Substitutions in a minibinder against bacterial chorismate mutase

The target is a bacterial chorismate mutase: MIDDLREKIDEIDDQIIPLLEERLKIAKEIKKFKKKGQIFDPKREDQILSKTESHYIKDIYKTIFKNSKKVQLDDL

The starting minibinder: NNAGEEEVSEDSAAIFLEQFLEDVQELLEEAEALGSKKLIRKAKKLRKAVRKLVRKGSRRVSDHLKIFSRIFNIQMEINNA

This is the structural model for those sequences.
């Protein structure tokens, strides 16, 4: 019973992890086209957050946005 | 340019401002680890400014960009220390 649900979660995580890795890769590539002052784009992040009303998902994206900006800063 | 008149949603503003508080606290911890009185003072001043924006609930893009710029500048000073 619980093992079946854990297996379903494992299948979902197998999809999530590669998508997050690809997102990070693209964030690194986008930096090439940004000026130093354009690392933070509040309107763009606002647009992305508007795709969900879930506080749970918004909190996850807070971490995603922070780490994406940090990676762009580290490549300076 | 009227970028300063642009706003984000209340939910996004709360998320950005909360993230700025966390970022500044991390900067303060790094400044303390370096033992730099100058950077500690700058980070504390920035934390006070962010706390003020949190109380106002600022949705203004210009406020958020200004805070990020100050975080970025302190981070670069830390990296170059």
């Amino acid at each position: 019973m619980i093992d079946d649900l854990r297996e379903k979660i494992d299948e979902i995580d197998d999809q999530i992890i590669p998508l997050l890795e690809e997102r990070l890769k693209i964030a690194k590539e986008i930096k090439k086209f940004k000026k130093k002052g354009q690392i933070f784009d509040p309107k763009r992040e606002d647009q992305i957050l508007s795709k969900t009303e879930s506080h749970y998902i918004k909190d996850i994206y807070k971490t995603i946005f922070k780490n994406s900006k940090k990676v762009q800063l580290d490549d300076l | 340019n009227n970028a300063g008149e642009e706003e984000v949603s209340e939910d996004s503003a709360a998320i950005f401002l909360e993230q700025f508080l966390e970022d500044v606290q991390e900067l303060l911890e790094e400044a303390e680890a370096l033992g730099s009185k100058k950077l500690i003072r700058k980070a504390k001043k920035l934390r006070k400014a962010v706390r003020k924006l949190v109380r106002k609930g600022s949705r203004r893009v210009s406020d958020h960009l200004k805070i990020f710029s100050r975080i970025f500048n302190i981070q670069m000073e830390i990296n170059n220390a």

None of these binders has been made or tested, and all structures and effects on binding are computed predictions.

Trial 1. Gln19→Thr shortens a side chain in the binder's first helix that rests against target Lys62 and Lys66. The substitution is predicted to be helpful, and the variant becomes the template, the design on which subsequent trials build. Threonine touches only Lys66. Elsewhere, binder Asp11 meets target Lys58, while target Lys43 trades a salt bridge with binder Glu6 for a hydrogen bond to the backbone of binder Glu7. These shifts do not clearly explain the gain.

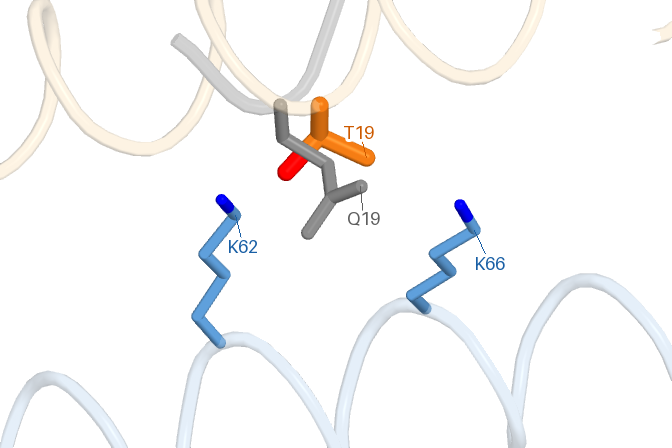
Gln19→Thr beside target Lys62 and Lys66, with the old side chain gray, the new one orange and target residues blue. Here and below, any dashes link polar atoms that lie close in one sampled model; the text follows the consensus of the predictions, so the two can differ.

Trial 2. Glu7→Lys + Phe68→Trp + Phe72→Val alters the binder's N-terminal loop and third helix. The Glu7 backbone hydrogen-bonds to target Lys43, Phe68 contacts target Ile39 and Phe40, and Phe72 contacts target Ile39 and Leu73. The combination is predicted to be helpful and becomes the template. Lys7 keeps the backbone bond, Trp68 extends its reach to target Lys69, and Val72 lies against target Lys36 and Leu73. Binder Phe16 and Met76 also pick up target Leu49 and Lys36, respectively. A larger ring beside a smaller neighbor may fit this surface better, though no substitution can be credited alone.

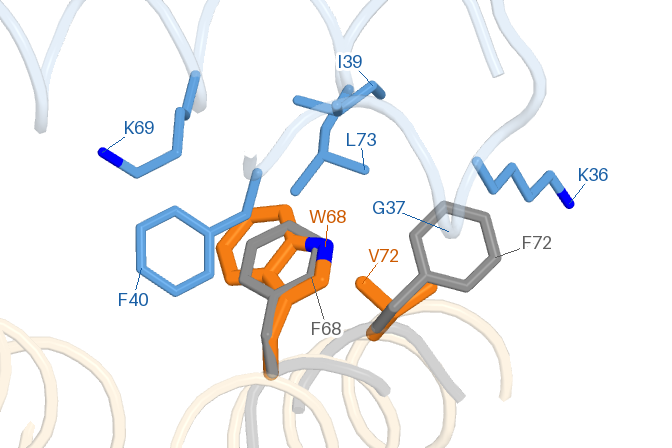
Phe68→Trp and Phe72→Val with target Lys36, Gly37, Ile39, Phe40, Lys69 and Leu73.

Trial 3. Phe16→Ala + Glu18→Tyr + Glu22→Asp falls within the first helix. Phe16 nestles among target Phe40, Pro42, Glu45 and Leu49; Glu18 grazes target Lys62, with which Glu22 forms a salt bridge. The set is predicted to be very harmful. Tyr18 and Asp22 preserve their predecessors' contacts, but Ala16 scarcely reaches Phe40, and binder Ser12 loses its hydrogen bond to target Asp46. Lost nonpolar packing at position 16 is the likeliest cause.

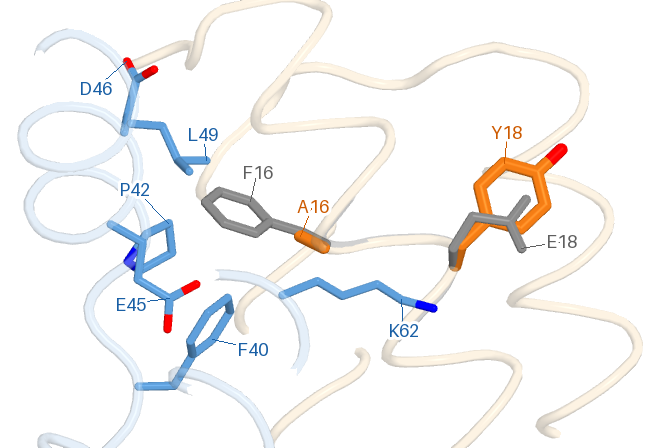
Phe16→Ala and Glu18→Tyr with target Phe40, Pro42, Glu45, Asp46, Leu49 and Lys62.

Trial 4. Asp11→Glu + Glu22→Trp + Glu26→Gln concerns binder acids facing target lysines: Asp11 touches Lys58, Glu22 pairs with Lys62, and Glu26 pairs with Lys66. The prediction is that this is strongly harmful. Trp22 leans on Lys66, and Gln26 has no lasting partner. Although binder Glu11 and Glu18 form salt bridges to Lys58 and Lys62, they apparently cannot offset the removal of negative charge farther along the helix.

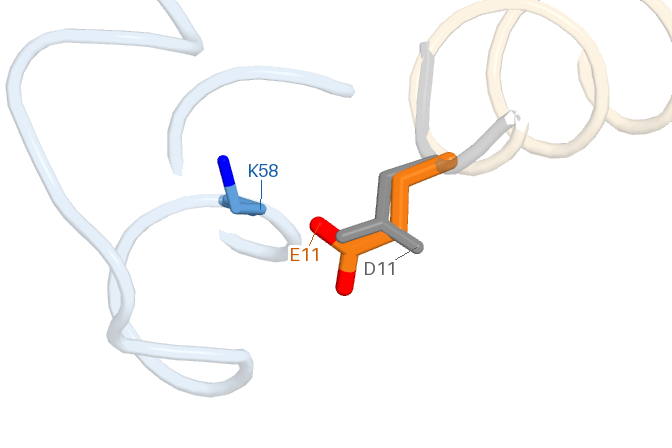
Asp11→Glu beside target Lys58.

Trial 5. Lys7→Glu + Val8→Ala + Ile15→Phe + Phe16→Tyr spans the loop and first helix. The Lys7 backbone binds target Lys43, Val8 covers target Pro42 and Asp46, Ile15 meets target Leu49, Lys58 and Lys62, and Phe16 fills its site beside target Phe40. Together they are predicted to be severely harmful. The variant cannot be placed reliably on the target, so its contacts are unknown. Enlarging adjacent residues 15 and 16 may crowd the interface.

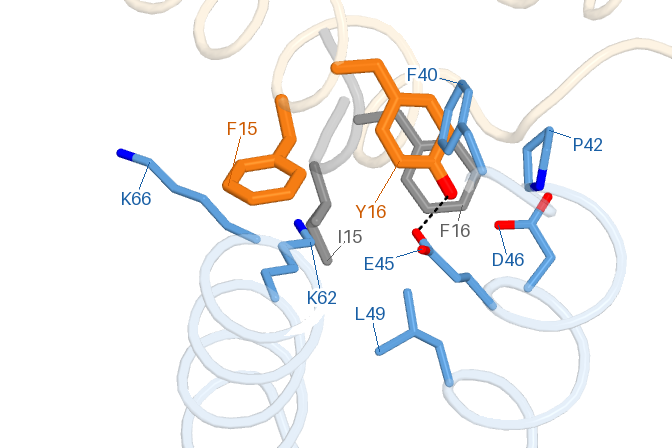
Phe16→Tyr and Ile15→Phe with target Phe40, Pro42, Glu45, Asp46, Leu49, Lys62 and Lys66.

Trial 6. Asp23→Thr replaces a first-helix acid paired with target Lys66. This is predicted to be harmless, with no real gain, and the template stays. Threonine only brushes target Lys66 and Leu73. The salt bridge seems dispensable, perhaps because binder Glu26 also serves that lysine.

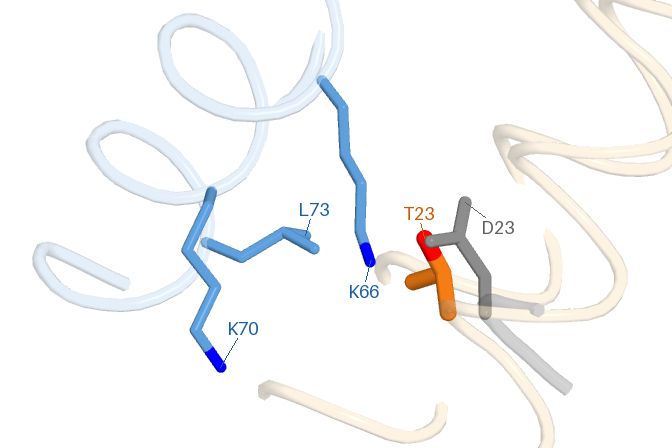
Asp23→Thr with target Lys66, Lys70 and Leu73.

Trial 7. Ser9→Lys + Phe16→Tyr + Phe20→Tyr changes a loop serine hydrogen-bonded to target Asp46 and the first-helix rings that touch target Phe40. The result is predicted to be very harmful. Lys9 retains only the backbone hydrogen bond to Asp46 and adds a bond to target Ser50. Both tyrosines still meet Phe40, but Tyr16 leaves target Leu49 and hydrogen-bonds to the backbone of target Pro42 and Asp46. Accommodating the hydroxyls may disturb the packing, although Lys9 could also be responsible.

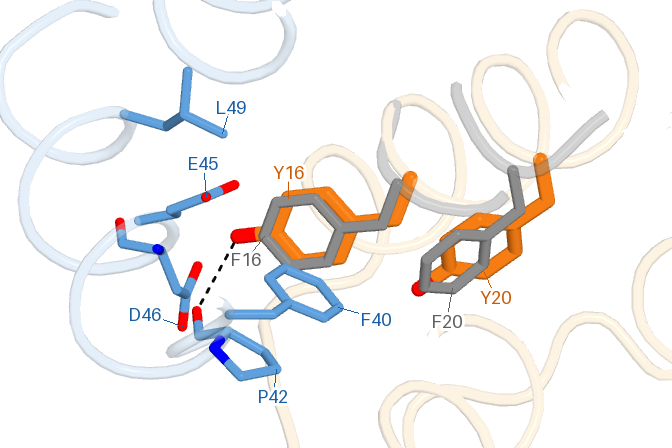
Phe16→Tyr and Phe20→Tyr with target Phe40, Pro42, Glu45, Asp46 and Leu49.

Trial 8. Phe16→Leu + Thr19→Asp + Val72→Met replaces the ring lying between target Phe40 and Leu49, the threonine against target Lys66, and the valine against target Lys36 and Leu73. These substitutions are predicted to be highly harmful. Asp19 gains a salt bridge to Lys66, Met72 keeps only Leu73, and Leu16 touches only target Glu45. Leucine, though hydrophobic, may be too short to span the site.

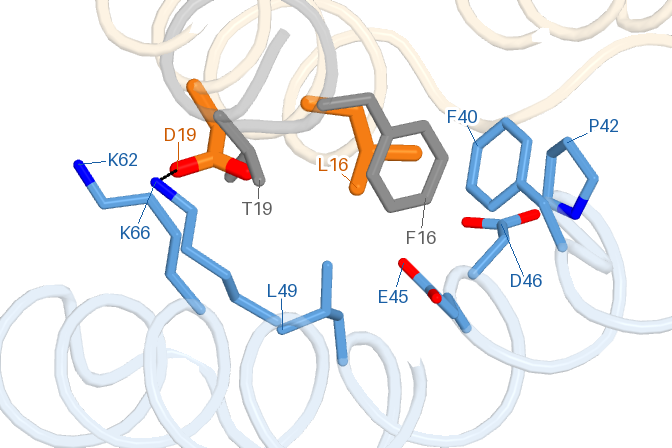
Phe16→Leu and Thr19→Asp with target Phe40, Pro42, Glu45, Asp46, Leu49, Lys62 and Lys66.

Trial 9. Phe16→Arg + Phe20→Tyr + Asp23→Glu + Leu65→Phe involves the rings against target Phe40, the acid paired with target Lys66, and a third-helix leucine on target Pro42. The set is predicted to be severely harmful. No dependable binding arrangement emerges. Burying arginine's charge in a largely nonpolar site is a plausible cause, but the other changes may contribute.

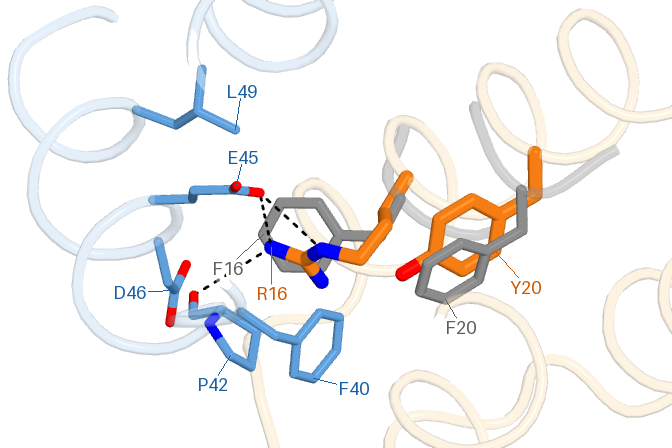
Phe16→Arg and Phe20→Tyr with target Phe40, Pro42, Glu45, Asp46 and Leu49.

Trial 10. Ala3→Glu + Glu18→Asp + Ser69→Gly + Met76→Glu ranges across the binder. Ala3 and Ser69 have no persistent target contact, Glu18 skims target Lys62, and Met76, in the third helix, rests on target Lys36. The combination is predicted to be helpful and is adopted as the template. Asp18 and Glu76 form salt bridges with Lys62 and Lys36, respectively, while Glu3 and Gly69 remain unengaged and binder Val72 loses target Leu73. Better charge matching probably accounts for the gain, though no single substitution is isolated.

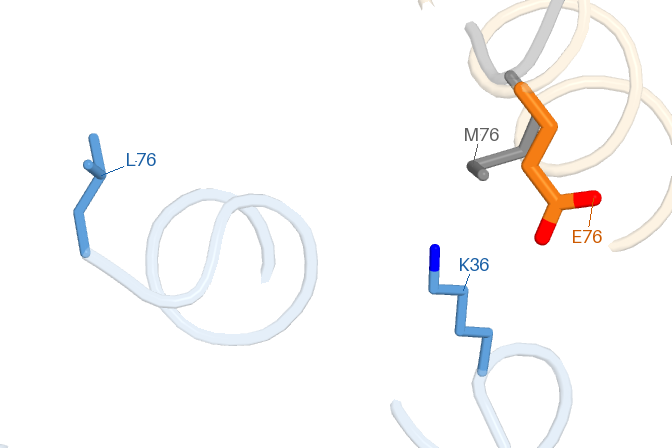
Met76→Glu with target Lys36 and Leu76.

Trial 11. Phe16→Met changes only the residue bordered by target Phe40, Pro42, Glu45 and Leu49. It is predicted to be harmless, offering no advantage, and is not retained. Methionine keeps these partners except Leu49, and binder His64 comes against Phe40. A long, flexible, nonpolar chain can apparently stand in for the ring.

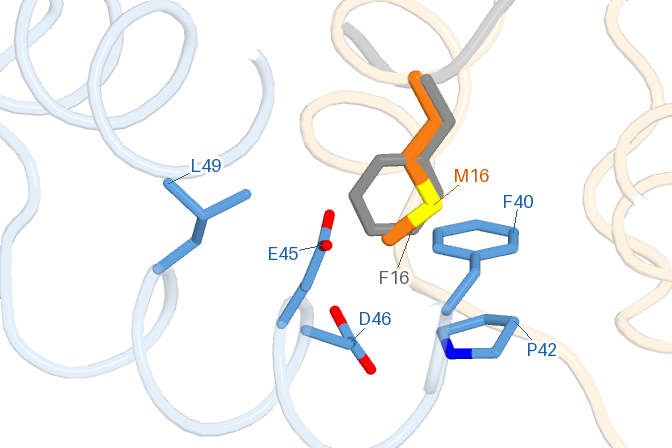
Phe16→Met with target Phe40, Pro42, Glu45, Asp46 and Leu49.

Trial 12. Phe16→Trp puts a larger ring in that same site between target Phe40 and Leu49. This substitution is predicted to be very harmful. Tryptophan keeps Phe40 and hydrogen-bonds to target Glu45, but leaves target Pro42 and Leu49 for target Phe65 and Lys69. Binder Ile15, Asp18 and Thr19 lose packing against target Leu49, Lys62 and Lys66, respectively. The bulky indole probably unsettles the first helix.

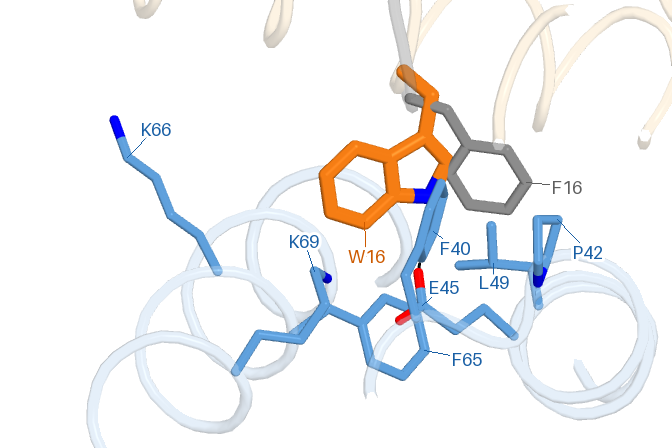
Phe16→Trp with target Phe40, Glu45, Phe65, Lys69 and neighboring residues.

Trial 13. Lys7→Phe replaces a loop residue that now only grazes target Lys43 and Asp46. The change is predicted to be harmless, leaving the template as it is. Phenylalanine makes the same faint contacts, suggesting that this side chain contributes little.

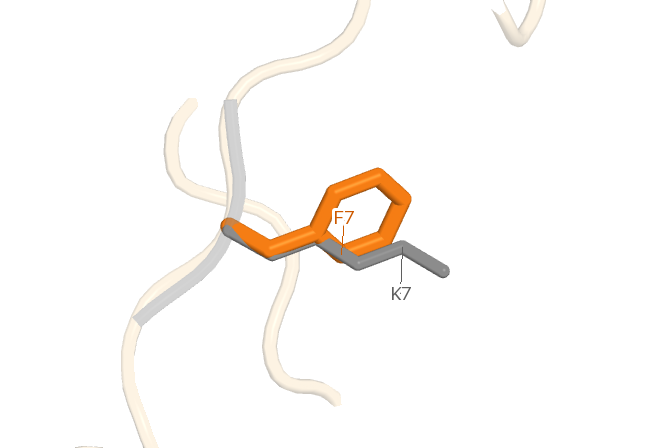
Lys7→Phe, with no target residue near enough to be drawn.

Trial 14. Val8→Lys + Ser9→Lys + Glu22→Leu + Glu76→Phe alters both ends of the interface. Val8 lies on target Pro42 and Asp46, Ser9 hydrogen-bonds to Asp46, Glu22 pairs with target Lys62 and Lys66, and Glu76 pairs with target Lys36. The variant is predicted to be strongly harmful to binding, and its position on the target is uncertain. Adding lysines while removing acids probably works against this lysine-rich surface.

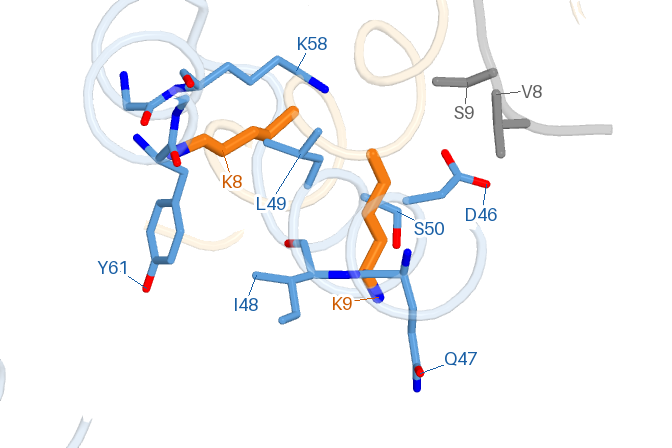
Val8→Lys and Ser9→Lys, overlaid on the template's pose, near target Asp46, Leu49, Ser50 and Lys58.

Trial 15. Ser12→Asn enlarges a first-helix residue that sits against target Asp46 and hydrogen-bonds to it. The substitution is predicted to be harmful. Asparagine bonds to target Asp46, Ser50 and Lys58 and touches target Leu49. However, binder Ile15 loses Leu49, and binder Phe16 loses target Pro42. The extra hydrogen bonds seem to come at the expense of more valuable packing.

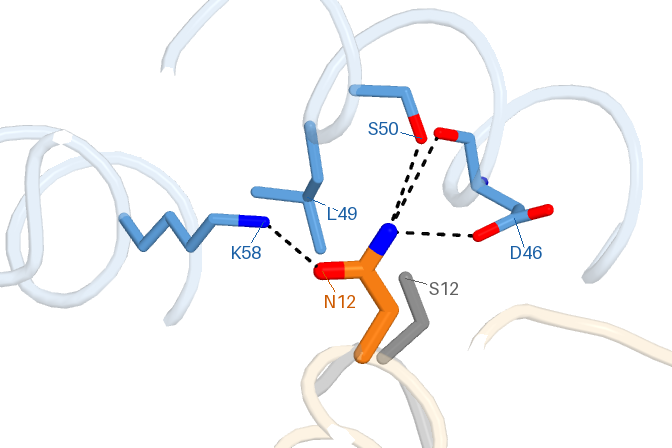
Ser12→Asn with target Asp46, Leu49, Ser50 and Lys58.

Trial 16. Leu65→Ile reshapes the third-helix side chain on target Pro42. It is predicted to be harmless but no improvement, so the template keeps leucine. Isoleucine maintains the contact, and binder His64 meets target Phe40. Either isomer appears able to cover the proline.

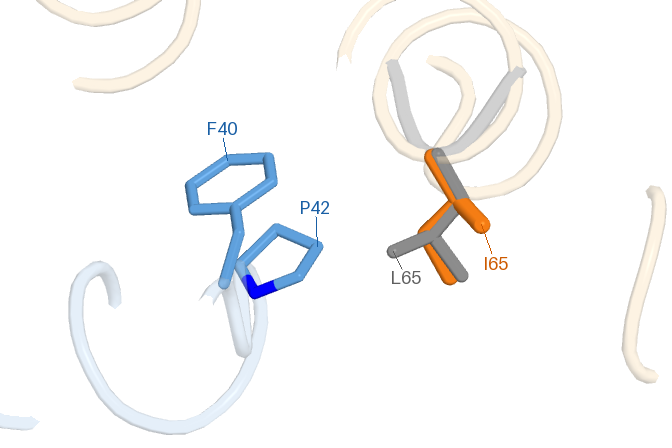
Leu65→Ile with target Phe40 and Pro42.

Trial 17. Val8→Ile lengthens the loop residue against target Pro42 and Asp46. The prediction is again of a harmless change, and the template stands. Isoleucine keeps both partners, although binder Glu6, Ile15 and Val61 lose touch with target Lys43, Leu49 and Pro42, respectively. There seems to be room for a slightly larger branched side chain.

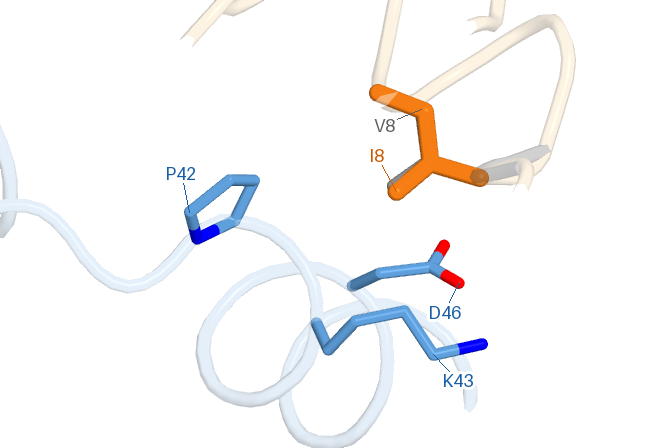
Val8→Ile with target Pro42, Lys43 and Asp46.

Trial 18. Lys7→Glu + Asp11→Gly + Ile15→Glu replaces the lysine skimming target Lys43 and Asp46, the acid paired with target Lys58, and the isoleucine against target Leu49, Lys58 and Lys62. The set is predicted to be very harmful. The Glu7 backbone binds Lys43, but Gly11 has no stable partner, and Glu15 gives up the packing and approaches target Asp59. Charge repulsion and lost contacts probably combine, and glycine may weaken the helix.

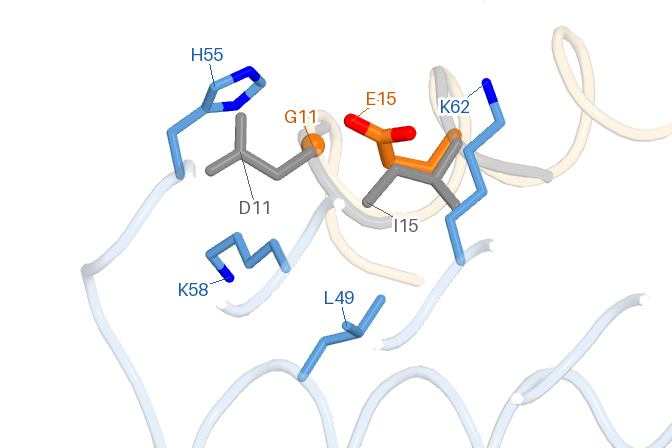
Ile15→Glu and Asp11→Gly with target Leu49, His55, Lys58 and Lys62.

The best design is the template from trial 10, which carries Ala3→Glu + Glu7→Lys + Glu18→Asp + Gln19→Thr + Phe68→Trp + Ser69→Gly + Phe72→Val + Met76→Glu. It is predicted to bind far better than the starting design, and its interface is modelled with confidence.

Its sequence: NNEGEEKVSEDSAAIFLDTFLEDVQELLEEAEALGSKKLIRKAKKLRKAVRKLVRKGSRRVSDHLKIWGRIVNIQEEINNA

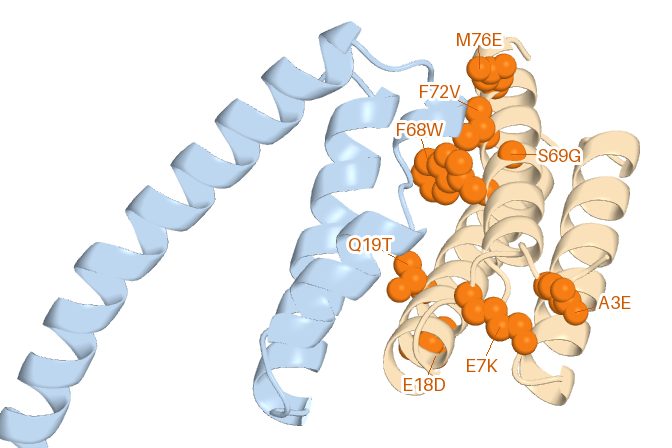
The final complex, with the target pale blue, the binder pale orange and side chains that differ from the start as orange spheres.

Against this target, the predictions favor a closely fitted nonpolar center. Binder position 16 suits phenylalanine or methionine, reaching target Phe40, Pro42 and Glu45. Tryptophan fits poorly there, and alanine, leucine, tyrosine and arginine appear only in unfavorable combinations. Binder Ile15 and Phe20 flank this site, while medium-sized aliphatic residues at 8 and 65 cover target Pro42. Binder Trp68, accompanied by the small Val72, spreads over target Ile39, Phe40, Lys69 and Leu73 and hydrogen-bonds to the backbone of target Lys36.

Around this center, the predictions favor serines at binder positions 9 and 12 for target Asp46, a compact threonine at 19, and acids facing the target's lysines: binder Asp11 for Lys58, Asp18 and Glu22 for Lys62, Glu22 and Glu26 for Lys66, and Glu76 for Lys36. Binder positions 7 and 23 tolerate some change. The modelled results argue against removing several acids at once, putting charge at 15 or 16, and adding hydrogen bonds that displace the central packing.